# Antibody Fv variants against an SHSP domain-containing protein

The target was an SHSP domain-containing protein from the TACK group.

Target sequence: MVDQIKLSMDIPGVEKKNLELKVSEKTVIVRASAVIGKRNVHYYRRIDLPVEIDPDSVKARLTAGVLEITARIKPRGFREVTVE

Starting Fv, with heavy (H:) and light (L:) chains each numbered sequentially: VH: DVQLQESGPSLVKPSQTLSLTCSVTGDSVEGGGLSWIRKFPGNRLEYMGFVDSDGDINYNPSLKSRISITRDTSKNQYYLDLNSVTTEDTATYYCANAFGDYWGQGTLVTVSA VL: DIVLTQSPATLSVTPGNSVSLSCRASQSVEDFLHWYQQKSHESPRLLIKYASERLSGIPSRFSGSGSGTDFTLSINSVETEDFGMYFCQQELYQPLTFGGGTKLEIK

Here is the predicted structure of the unmutated complex.
């Protein structure tokens, strides 16, 4: 049973101070910027998630220009009731 | 600094295709995203669609049968095509970066017989 | 689609007074709500992102508040350059949508 999701994206040249990550139960939005050579480069990704996540569980790591995001999938709200 | 400029015809006849170009300077198209927004007479704004840095596209469903957004990274340009226009498509058309903090000047397109 | 209802449609104010502009969403957009200013013959200008985060270069007299469905843009001590249209825009649900706007005009 998969209980988390993993996302990755390439954002070369970005330092953590120029990276903004906004998350909701249904959406991940990445905004980032860098200067590469003489050019300004802006990155924007919007990811509409196929499942709801727990926003408080989101972890992000930026290594060598690759942003990795993990989050736990929100538990289903149904409960099985035993009939006596 | 990032600068955006819309260009294209100001008058289009009904049933034709409206084609606009957004030229970007001071930023790389390959690294950024771009939105098309239009403002109707009466000050109503409509978000038409977006292309992200990977080239993935999201269209407003109300337009999805008629709209096409593309880009050319070698020219640092984005393109909007809107097919089968009617007088209801008369509006000022803007391109804006994905951050929303840089907008073009806007170009008025009138659809009239 | 998420409907953003802005009120009032027109707000007349004497420079120096403070005002509040309302944006109400048809369902929760959390804090994924942005505020734009558009003066006559100009392009929209982003003032506030994510309900309350003022962009660099925006005067401190502008502030945003709210979450969920009810949002407010406040302008403390309105200046003559502040007159124009104000729009809210939500980013949580596709399609992205704008409010109908509030016209801020001189009394």
């Amino acid at each position: 049973m998969v209980d988390q999701i993993k996302l990755s994206m390439d954002i070369p040249g970005v330092e953590k101070k120029n990276l903004e990550l906004k998350v909701s139960e249904k959406t991940v939005i990445v905004r980032a910027s860098a200067v590469i050579g003489k050019r300004n480069v802006h990155y924007y990704r919007r990811i509409d998630l196929p499942v709801e996540i727990d926003p408080d569980s989101v972890k992000a790591r930026l290594t060598a220009g690759v942003l990795e995001i993990t989050a736990r999938i929100k538990p289903r709200g149904f409960r099985e009731v035993t009939v006596e | 600094d990032v600068q955006l400029q819309e260009s294209g015809p100001s008058l289009v006849k009904p049933s034709q295709t409206l084609s606009l170009t957004c030229s970007v300077t001071g930023d790389s198209v390959e690294g950024g995203g771009l939105s098309w927004i239009r403002k109707f007479p009466g000050n109503r704004l409509e978000y038409m669609g977006f292309v992200d840095s990977d080239g993935d596209i999201n269209y407003n469903p109300s337009l999805k049968s008629r709209i096409s957004i593309t880009r050319d990274t070698s020219k640092n340009q984005y393109y909007l095509d809107l097919n089968s226009v009617t007088t209801e498509d008369t509006a000022t058309y803007y391109c804006a970066n994905a951050f929303g903090d840089y907008w073009g000047q806007g170009t008025l397109v009138t659809v009239s017989a | 689609d998420i409907v953003l209802t802005q009120s009032p449609a027109t707000l007349s104010v004497t420079p120096g007074n403070s005002v509040s502009l309302s944006c109400r969403a048809s369902q929760s957009v959390e804090d994924f709500l942005h505020w734009y200013q558009q003066k006559s013959h100009e392009s929209p200008r982003l003032l506030i992102k994510y309900a309350s985060e003022r962009l660099s270069g925006i005067p401190s007299r502008f502030s945003g508040s709210g979450s969920g469905t009810d949002f407010t843009l406040s302008i403390n001590s309105v200046e003559t350059e502040d007159f124009g249209m104000y729009f809210c825009q939500q980013e949580l649900y596709q399609p992205l949508t704008f409010g109908g706007g509030t016209k801020l005009e001189i009394k």

All structures and effects on binding were computed from a model's assessment of the interface, not measured.

## CDR-H1 and CDR-L3

H:G31T left predicted affinity essentially unchanged. In CDR-H1, H:Gly31 had grazed target Val41, His42 and Tyr43, whereas threonine grazed only His42. The position appeared to tolerate a side chain, but the starting design remained the incumbent.

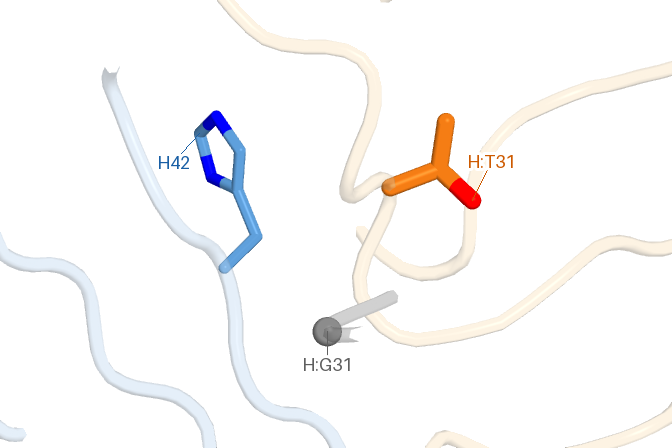
H:G31T beside target His42, with the old binder laid onto the new pose, the old residue gray, the new one orange and the target blue. Dashes in these pictures mark polar contacts in a single prediction; the discussion ignores those that don't recur across predictions.

L:E91D decreased predicted affinity, and the model could not place the variant reliably. In CDR-L3, L:Glu91 had packed against target Ile29, formed a salt bridge with Arg31 and hydrogen-bonded to Tyr44 and, through its backbone, Arg46. Aspartate retains the charge but is one methylene shorter, so reach probably mattered.

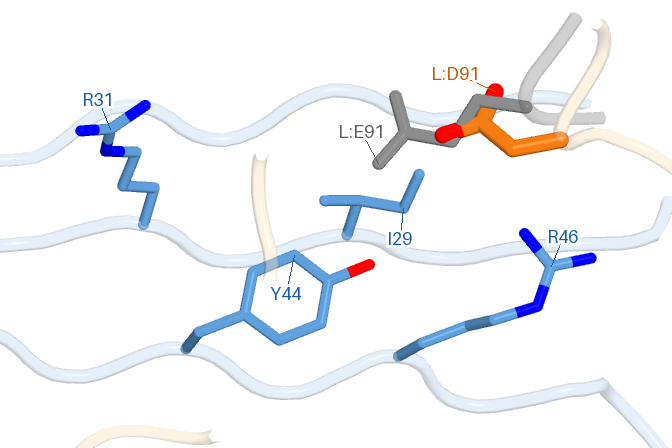
L:E91D with target Ile29, Arg31, Tyr44 and Arg46.

H:G31A + H:D101E + L:L96E was inferior by the score and yielded no dependable pose. H:Gly31 had made only marginal contacts, H:Asp101 in CDR-H3 no persistent ones, and L:Leu96 in CDR-L3 had brushed target Arg46. Since H:31 had tolerated threonine, the glutamates were the likelier cause, although neither was isolated.

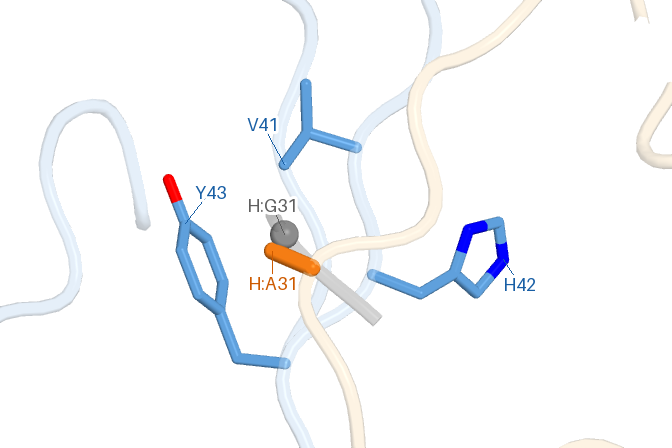
H:G31A with target Val41, His42 and Tyr43.

## Loops around the target's His42–Arg46 strand

With H:G31L + H:D54E, predicted affinity increased, and the variant became the incumbent. H:Leu31 only skimmed target His42. In CDR-H2, H:Glu54 kept the aspartate's packing against target Arg45 but lost its salt bridge. Elsewhere, L:Tyr50 gained packing against Glu20, while H:Ser28 lost a backbone hydrogen bond to Asn40. These contacts did not explain the gain.

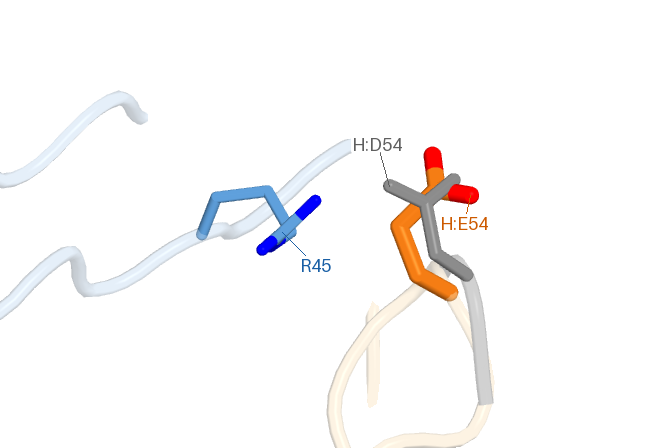
H:D54E with target Arg45.

H:F99M + L:D31N lowered predicted affinity. In CDR-H3, H:Phe99 had lain against target Arg31, Ala32 and His42, of which methionine retained only Arg31. Neutralizing L:Asp31 in CDR-L1 removed its salt bridge to target Lys22, although L:Glu53 formed one instead. Loss of the flat ring, the charge or both could have been responsible.

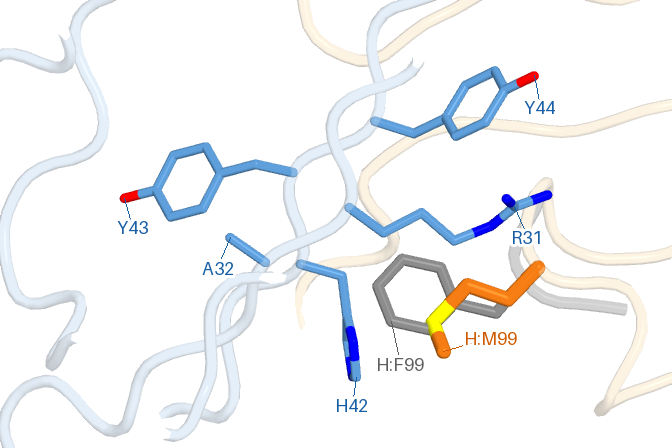
H:F99M with target Arg31, Ala32, His42, Tyr43 and Tyr44.

L:L96Y was superior by the score and was carried forward. Where leucine had just reached target Arg46, tyrosine packed against it and hydrogen-bonded to Tyr44. H:Asp52 also regained packing against Arg45. A longer aromatic side chain with a polar tip apparently suited this spot, offering a surface to the arginine and a hydroxyl to the target tyrosine.

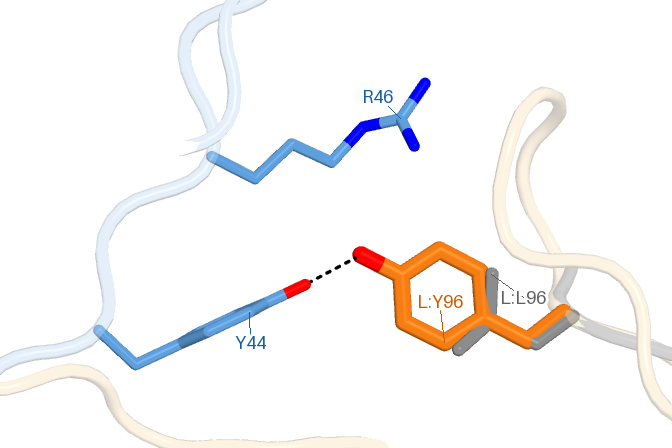
L:L96Y with target Tyr44 and Arg46.

Predicted affinity increased with H:S53T + H:F99H + L:V29I, and all three were retained. In CDR-H2, H:Thr53 preserved the serine's packing against target Tyr43 and its hydrogen bonds to the Tyr44 backbone. H:His99 still packed against Arg31 and His42, and it replaced packing against Ala32 with a hydrogen bond to that residue's backbone. H:Ala98 gained a backbone hydrogen bond to Arg31, while L:29 in CDR-L1 made no lasting contact in either form. A ring able to hydrogen-bond was a plausible contributor, but its effect was not tested separately.

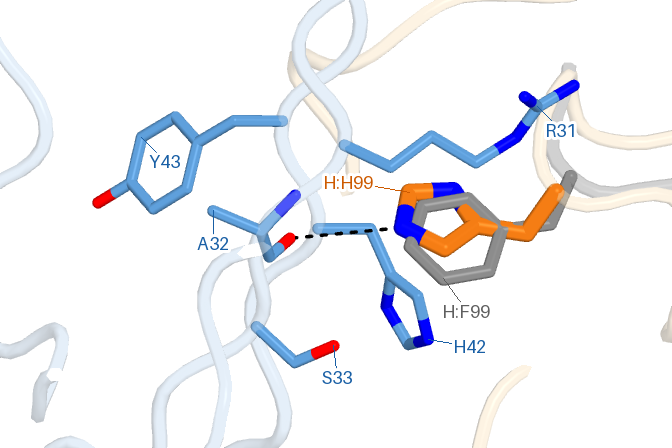
H:F99H with target Arg31, Ala32, Ser33, His42 and Tyr43.

## The CDR1 loops and their neighbors

H:S28T + H:N97K sharply decreased predicted affinity and left the binding pose uncertain. H:Ser28 in CDR-H1 had lightly touched target Arg39 and Asn40, and H:Asn97 at the base of CDR-H3 had grazed His42. Such weak contacts did not account for the loss. A long, charged lysine may have disturbed the loop base, though threonine could not be excluded.

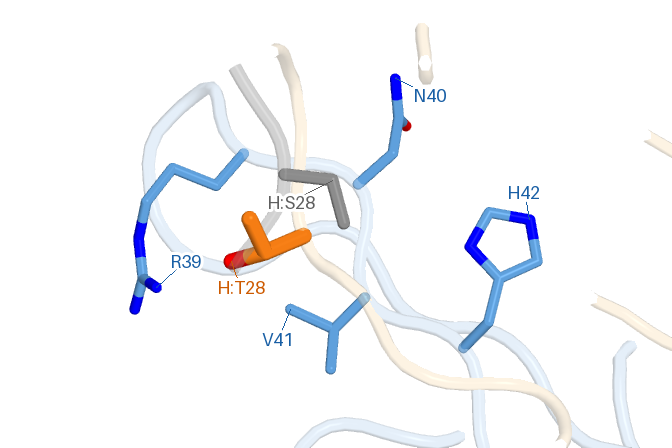
H:S28T with target Arg39, Asn40, Val41 and His42, the variant laid onto the earlier design's pose.

By the score, L:E30Q + L:Y50M + L:Q94Y was inferior to the incumbent. L:Gln30, like the glutamate, only brushed target Val23 and Ser24. In CDR-L2, L:Met50 kept the tyrosine's packing against Lys22 but lost both its Glu20 contact and its hydrogen bond to Arg31. In CDR-L3, L:Tyr94 still packed against Arg46 but lacked the glutamine's hydrogen bond to Asp48. These lost polar contacts offered a likely explanation.

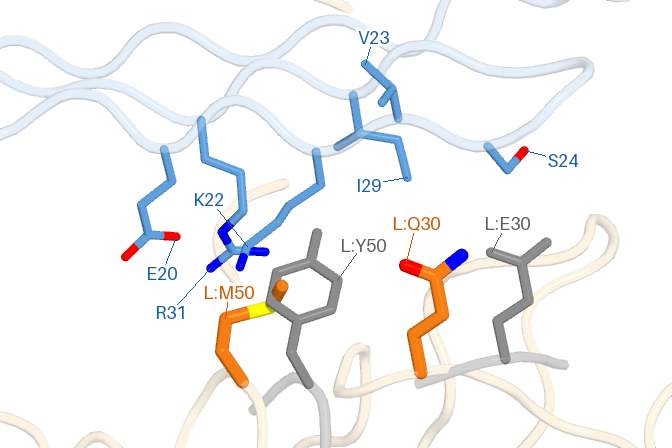
L:Y50M and L:E30Q with target Glu20, Lys22, Val23, Ser24, Ile29 and Arg31.

A large decrease in predicted affinity followed H:D27E + L:L92S, for which no reliable pose emerged. H:Asp27 in CDR-H1 had lain loosely beside target Lys38, Arg39 and Asn40. L:Leu92 in CDR-L3 had hydrogen-bonded to Arg46 through its backbone, which serine could also do in principle. The contacts therefore left the cause unresolved.

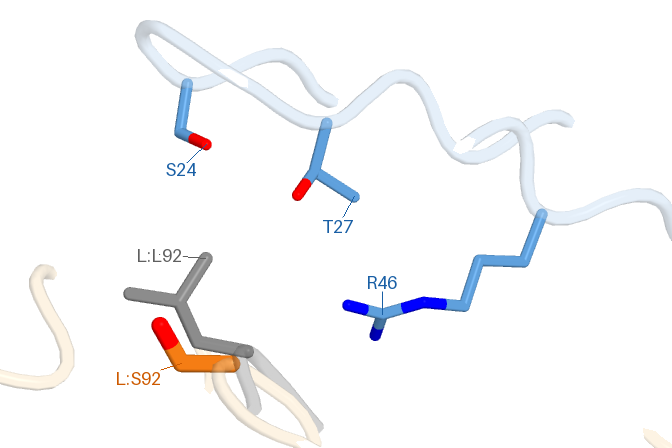
L:L92S with target Ser24, Thr27 and Arg46, the variant laid onto the earlier design's pose.

H:L34W raised predicted affinity and became the incumbent. Neither leucine nor tryptophan at this CDR-H1 position made sustained contact with the target. However, H:Val2 now packed against target Asn40 and H:Gly26 formed backbone hydrogen bonds with it, while H:Gly32 and H:Ala98 lost backbone hydrogen bonds to His42 and Arg31, respectively. The bulky indole probably acted indirectly, repositioning the loop from within the antibody.

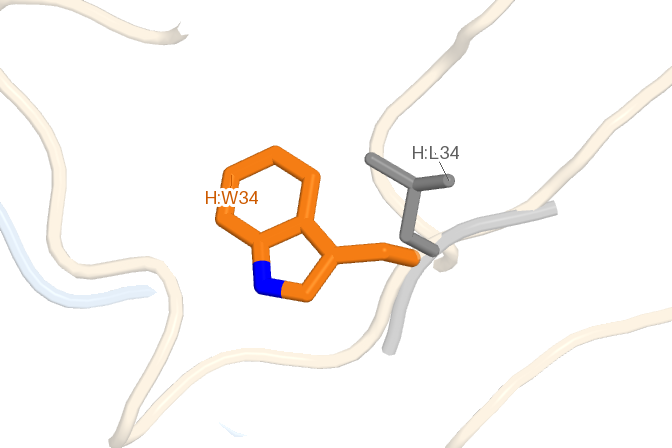
H:L34W, with no target residue close enough to be drawn.

## Contacts with target Arg31 and Asn40–Arg46

H:G32K + L:E91K was far inferior by the score, and its placement was uncertain. H:Gly32 in CDR-H1 had only skimmed target His42, whereas L:Glu91 had engaged Ile29, Arg31, Tyr44 and Arg46. Reversing the charge opposite Arg31 would be expected to replace attraction with repulsion, consistent with the earlier sensitivity of L:91. Replacing the flexible glycine may also have contributed.

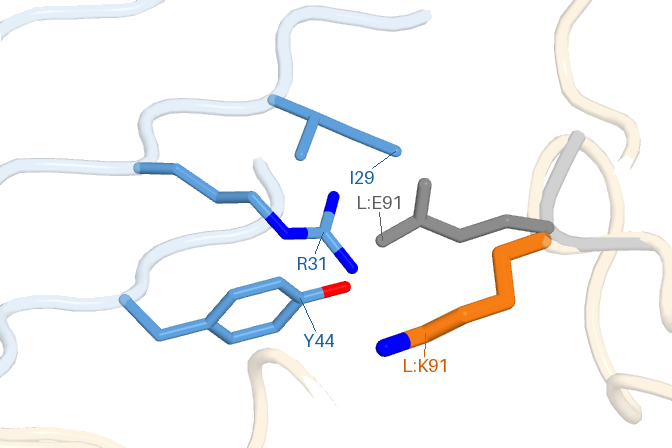
L:E91K with target Ile29, Arg31 and Tyr44, the variant laid onto the earlier design's pose.

For H:D27H + H:A98V + H:Y102Q, predicted affinity decreased steeply, and the model settled on no convincing pose. In the incumbent, H:Asp27 packed against target Asn40 and hydrogen-bonded to His42. In CDR-H3, H:Ala98 packed against Tyr44 and H:Tyr102 against His42. Two partners of His42 were thus altered together, and the three effects could not be separated.

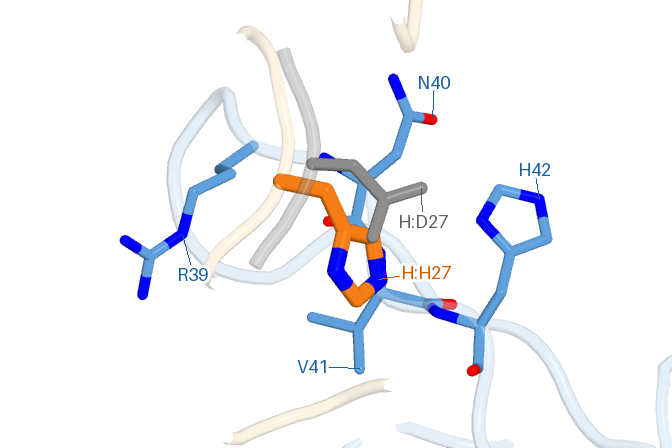
H:D27H with target Arg39, Asn40, Val41 and His42, the variant laid onto the earlier design's pose.

H:D27N + H:H99R greatly reduced predicted affinity, also without a trustworthy pose. Asparagine removed the charge from the H:27 side chain that had bonded to target His42. H:His99 had nestled among Arg31, Ala32, His42 and Tyr44, hydrogen-bonding to Arg31 and the Tyr43 backbone. Arginine may have been too long for this site or repelled by Arg31, but either substitution could have caused the loss.

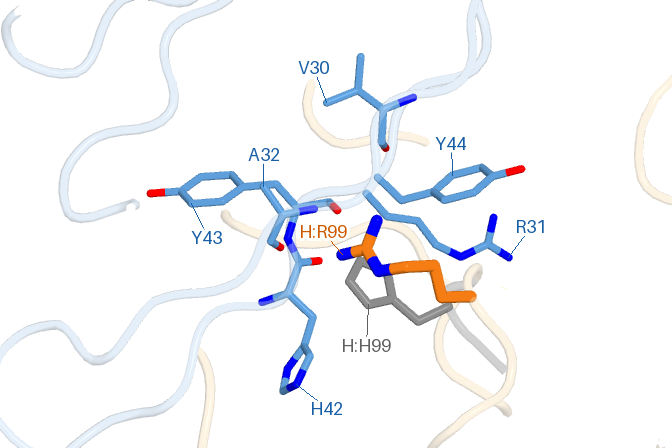
H:H99R with target Val30, Arg31, Ala32, His42, Tyr43 and Tyr44, the variant laid onto the earlier design's pose.

H:D27Y alone was markedly inferior by the score. Tyrosine packed against target Asn40, Val41 and His42 but lost the aspartate's hydrogen bond to His42. The packing of H:Val2 and a backbone hydrogen bond of H:Gly26, both with Asn40, also disappeared. Together with the glutamate, histidine and asparagine variants, this suggested a preference for a short acidic side chain that additional packing could not replace.

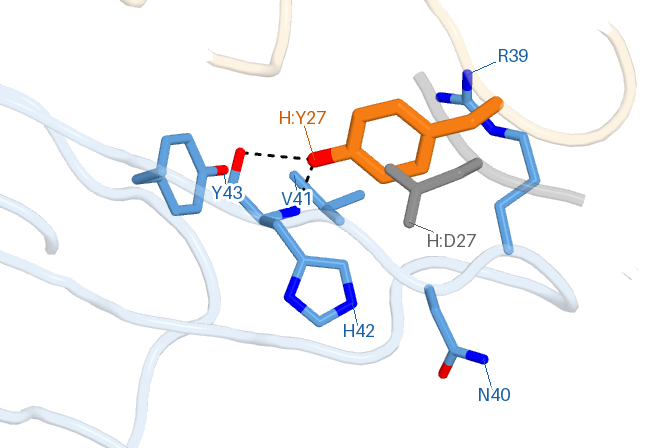
H:D27Y with target Arg39, Asn40, Val41, His42 and Tyr43.

H:A98V + L:L92E + L:Y96E caused a large decrease in predicted affinity. H:Val98 still packed against target Tyr44, and L:Glu92 kept the backbone hydrogen bond to Arg46. L:Glu96, however, lost the tyrosine's hydrogen bond to Tyr44 and its packing against Arg46, and formed no salt bridge in return. L:Gln94 also lost its bond to Asp48. Given the earlier benefit of L:L96Y, removal of that tyrosine probably contributed.

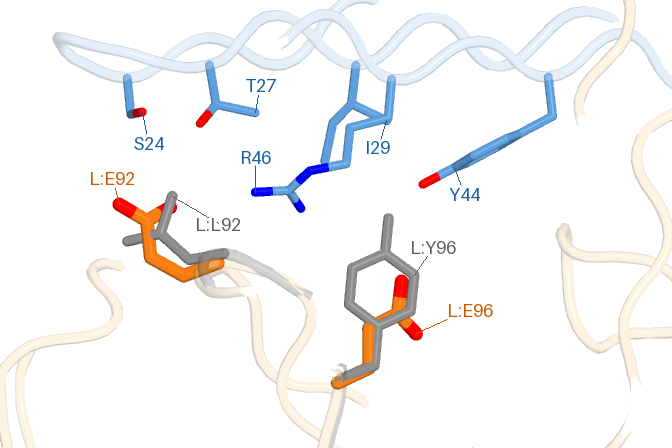
L:L92E and L:Y96E with target Ser24, Thr27, Ile29, Tyr44 and Arg46.

## Overall interface

The best design was the incumbent established by H:L34W, which also carried H:G31L + H:S53T + H:D54E + H:F99H + L:V29I + L:L96Y. It was far superior to the starting Fv by the score, and its interface was modelled with confidence.

Its sequences were: VH: DVQLQESGPSLVKPSQTLSLTCSVTGDSVELGGWSWIRKFPGNRLEYMGFVDTEGDINYNPSLKSRISITRDTSKNQYYLDLNSVTTEDTATYYCANAHGDYWGQGTLVTVSA VL: DIVLTQSPATLSVTPGNSVSLSCRASQSIEDFLHWYQQKSHESPRLLIKYASERLSGIPSRFSGSGSGTDFTLSINSVETEDFGMYFCQQELYQPYTFGGGTKLEIK

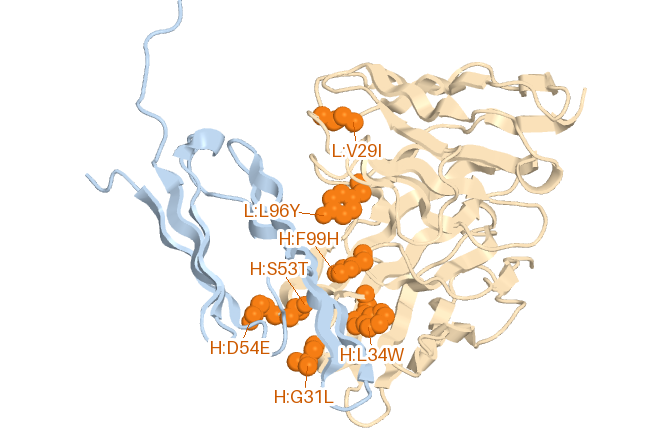
The whole final complex, with the target pale blue, the binder pale orange and side chains differing from the start as orange spheres.

The predictions favored a binder that followed the target's Asn40–Arg46 strand, with backbone hydrogen bonds from H:Gly26, H:Ser28, H:Gly33 and H:Thr53. Single substitutions gave the clearest side-chain preferences: a full-length glutamate at L:91 for target Arg31, tyrosine at L:96 for Tyr44 and Arg46, aspartate at H:27 for His42, and tryptophan at H:34, apparently supporting CDR-H1.

Combined substitutions gave weaker support for a compact, hydrogen-bonding ring at H:99, tyrosine at L:50 for Glu20, Lys22 and Arg31, and glutamine at L:94 for Asp48. Salt bridges from L:Asp31 to Lys22, L:Lys49 to Glu20, and H:Asp52 and H:Asp56 to Arg45 flanked these contacts, as did the packing of H:Phe50 against Tyr44 and Arg46 and of L:Phe32 against Lys22–Ser24 and Ile29.

The predictions disfavored shortening L:Glu91 or placing a bulky ring at H:27. Every variant that introduced lysine or arginine against this basic surface was far inferior by the score, although each carried a second substitution. Negative charge alone did not appear sufficient either, since both variants with glutamate at L:96 lost predicted affinity. The model favored acids that reached their partners, alongside rings that could both pack and hydrogen-bond.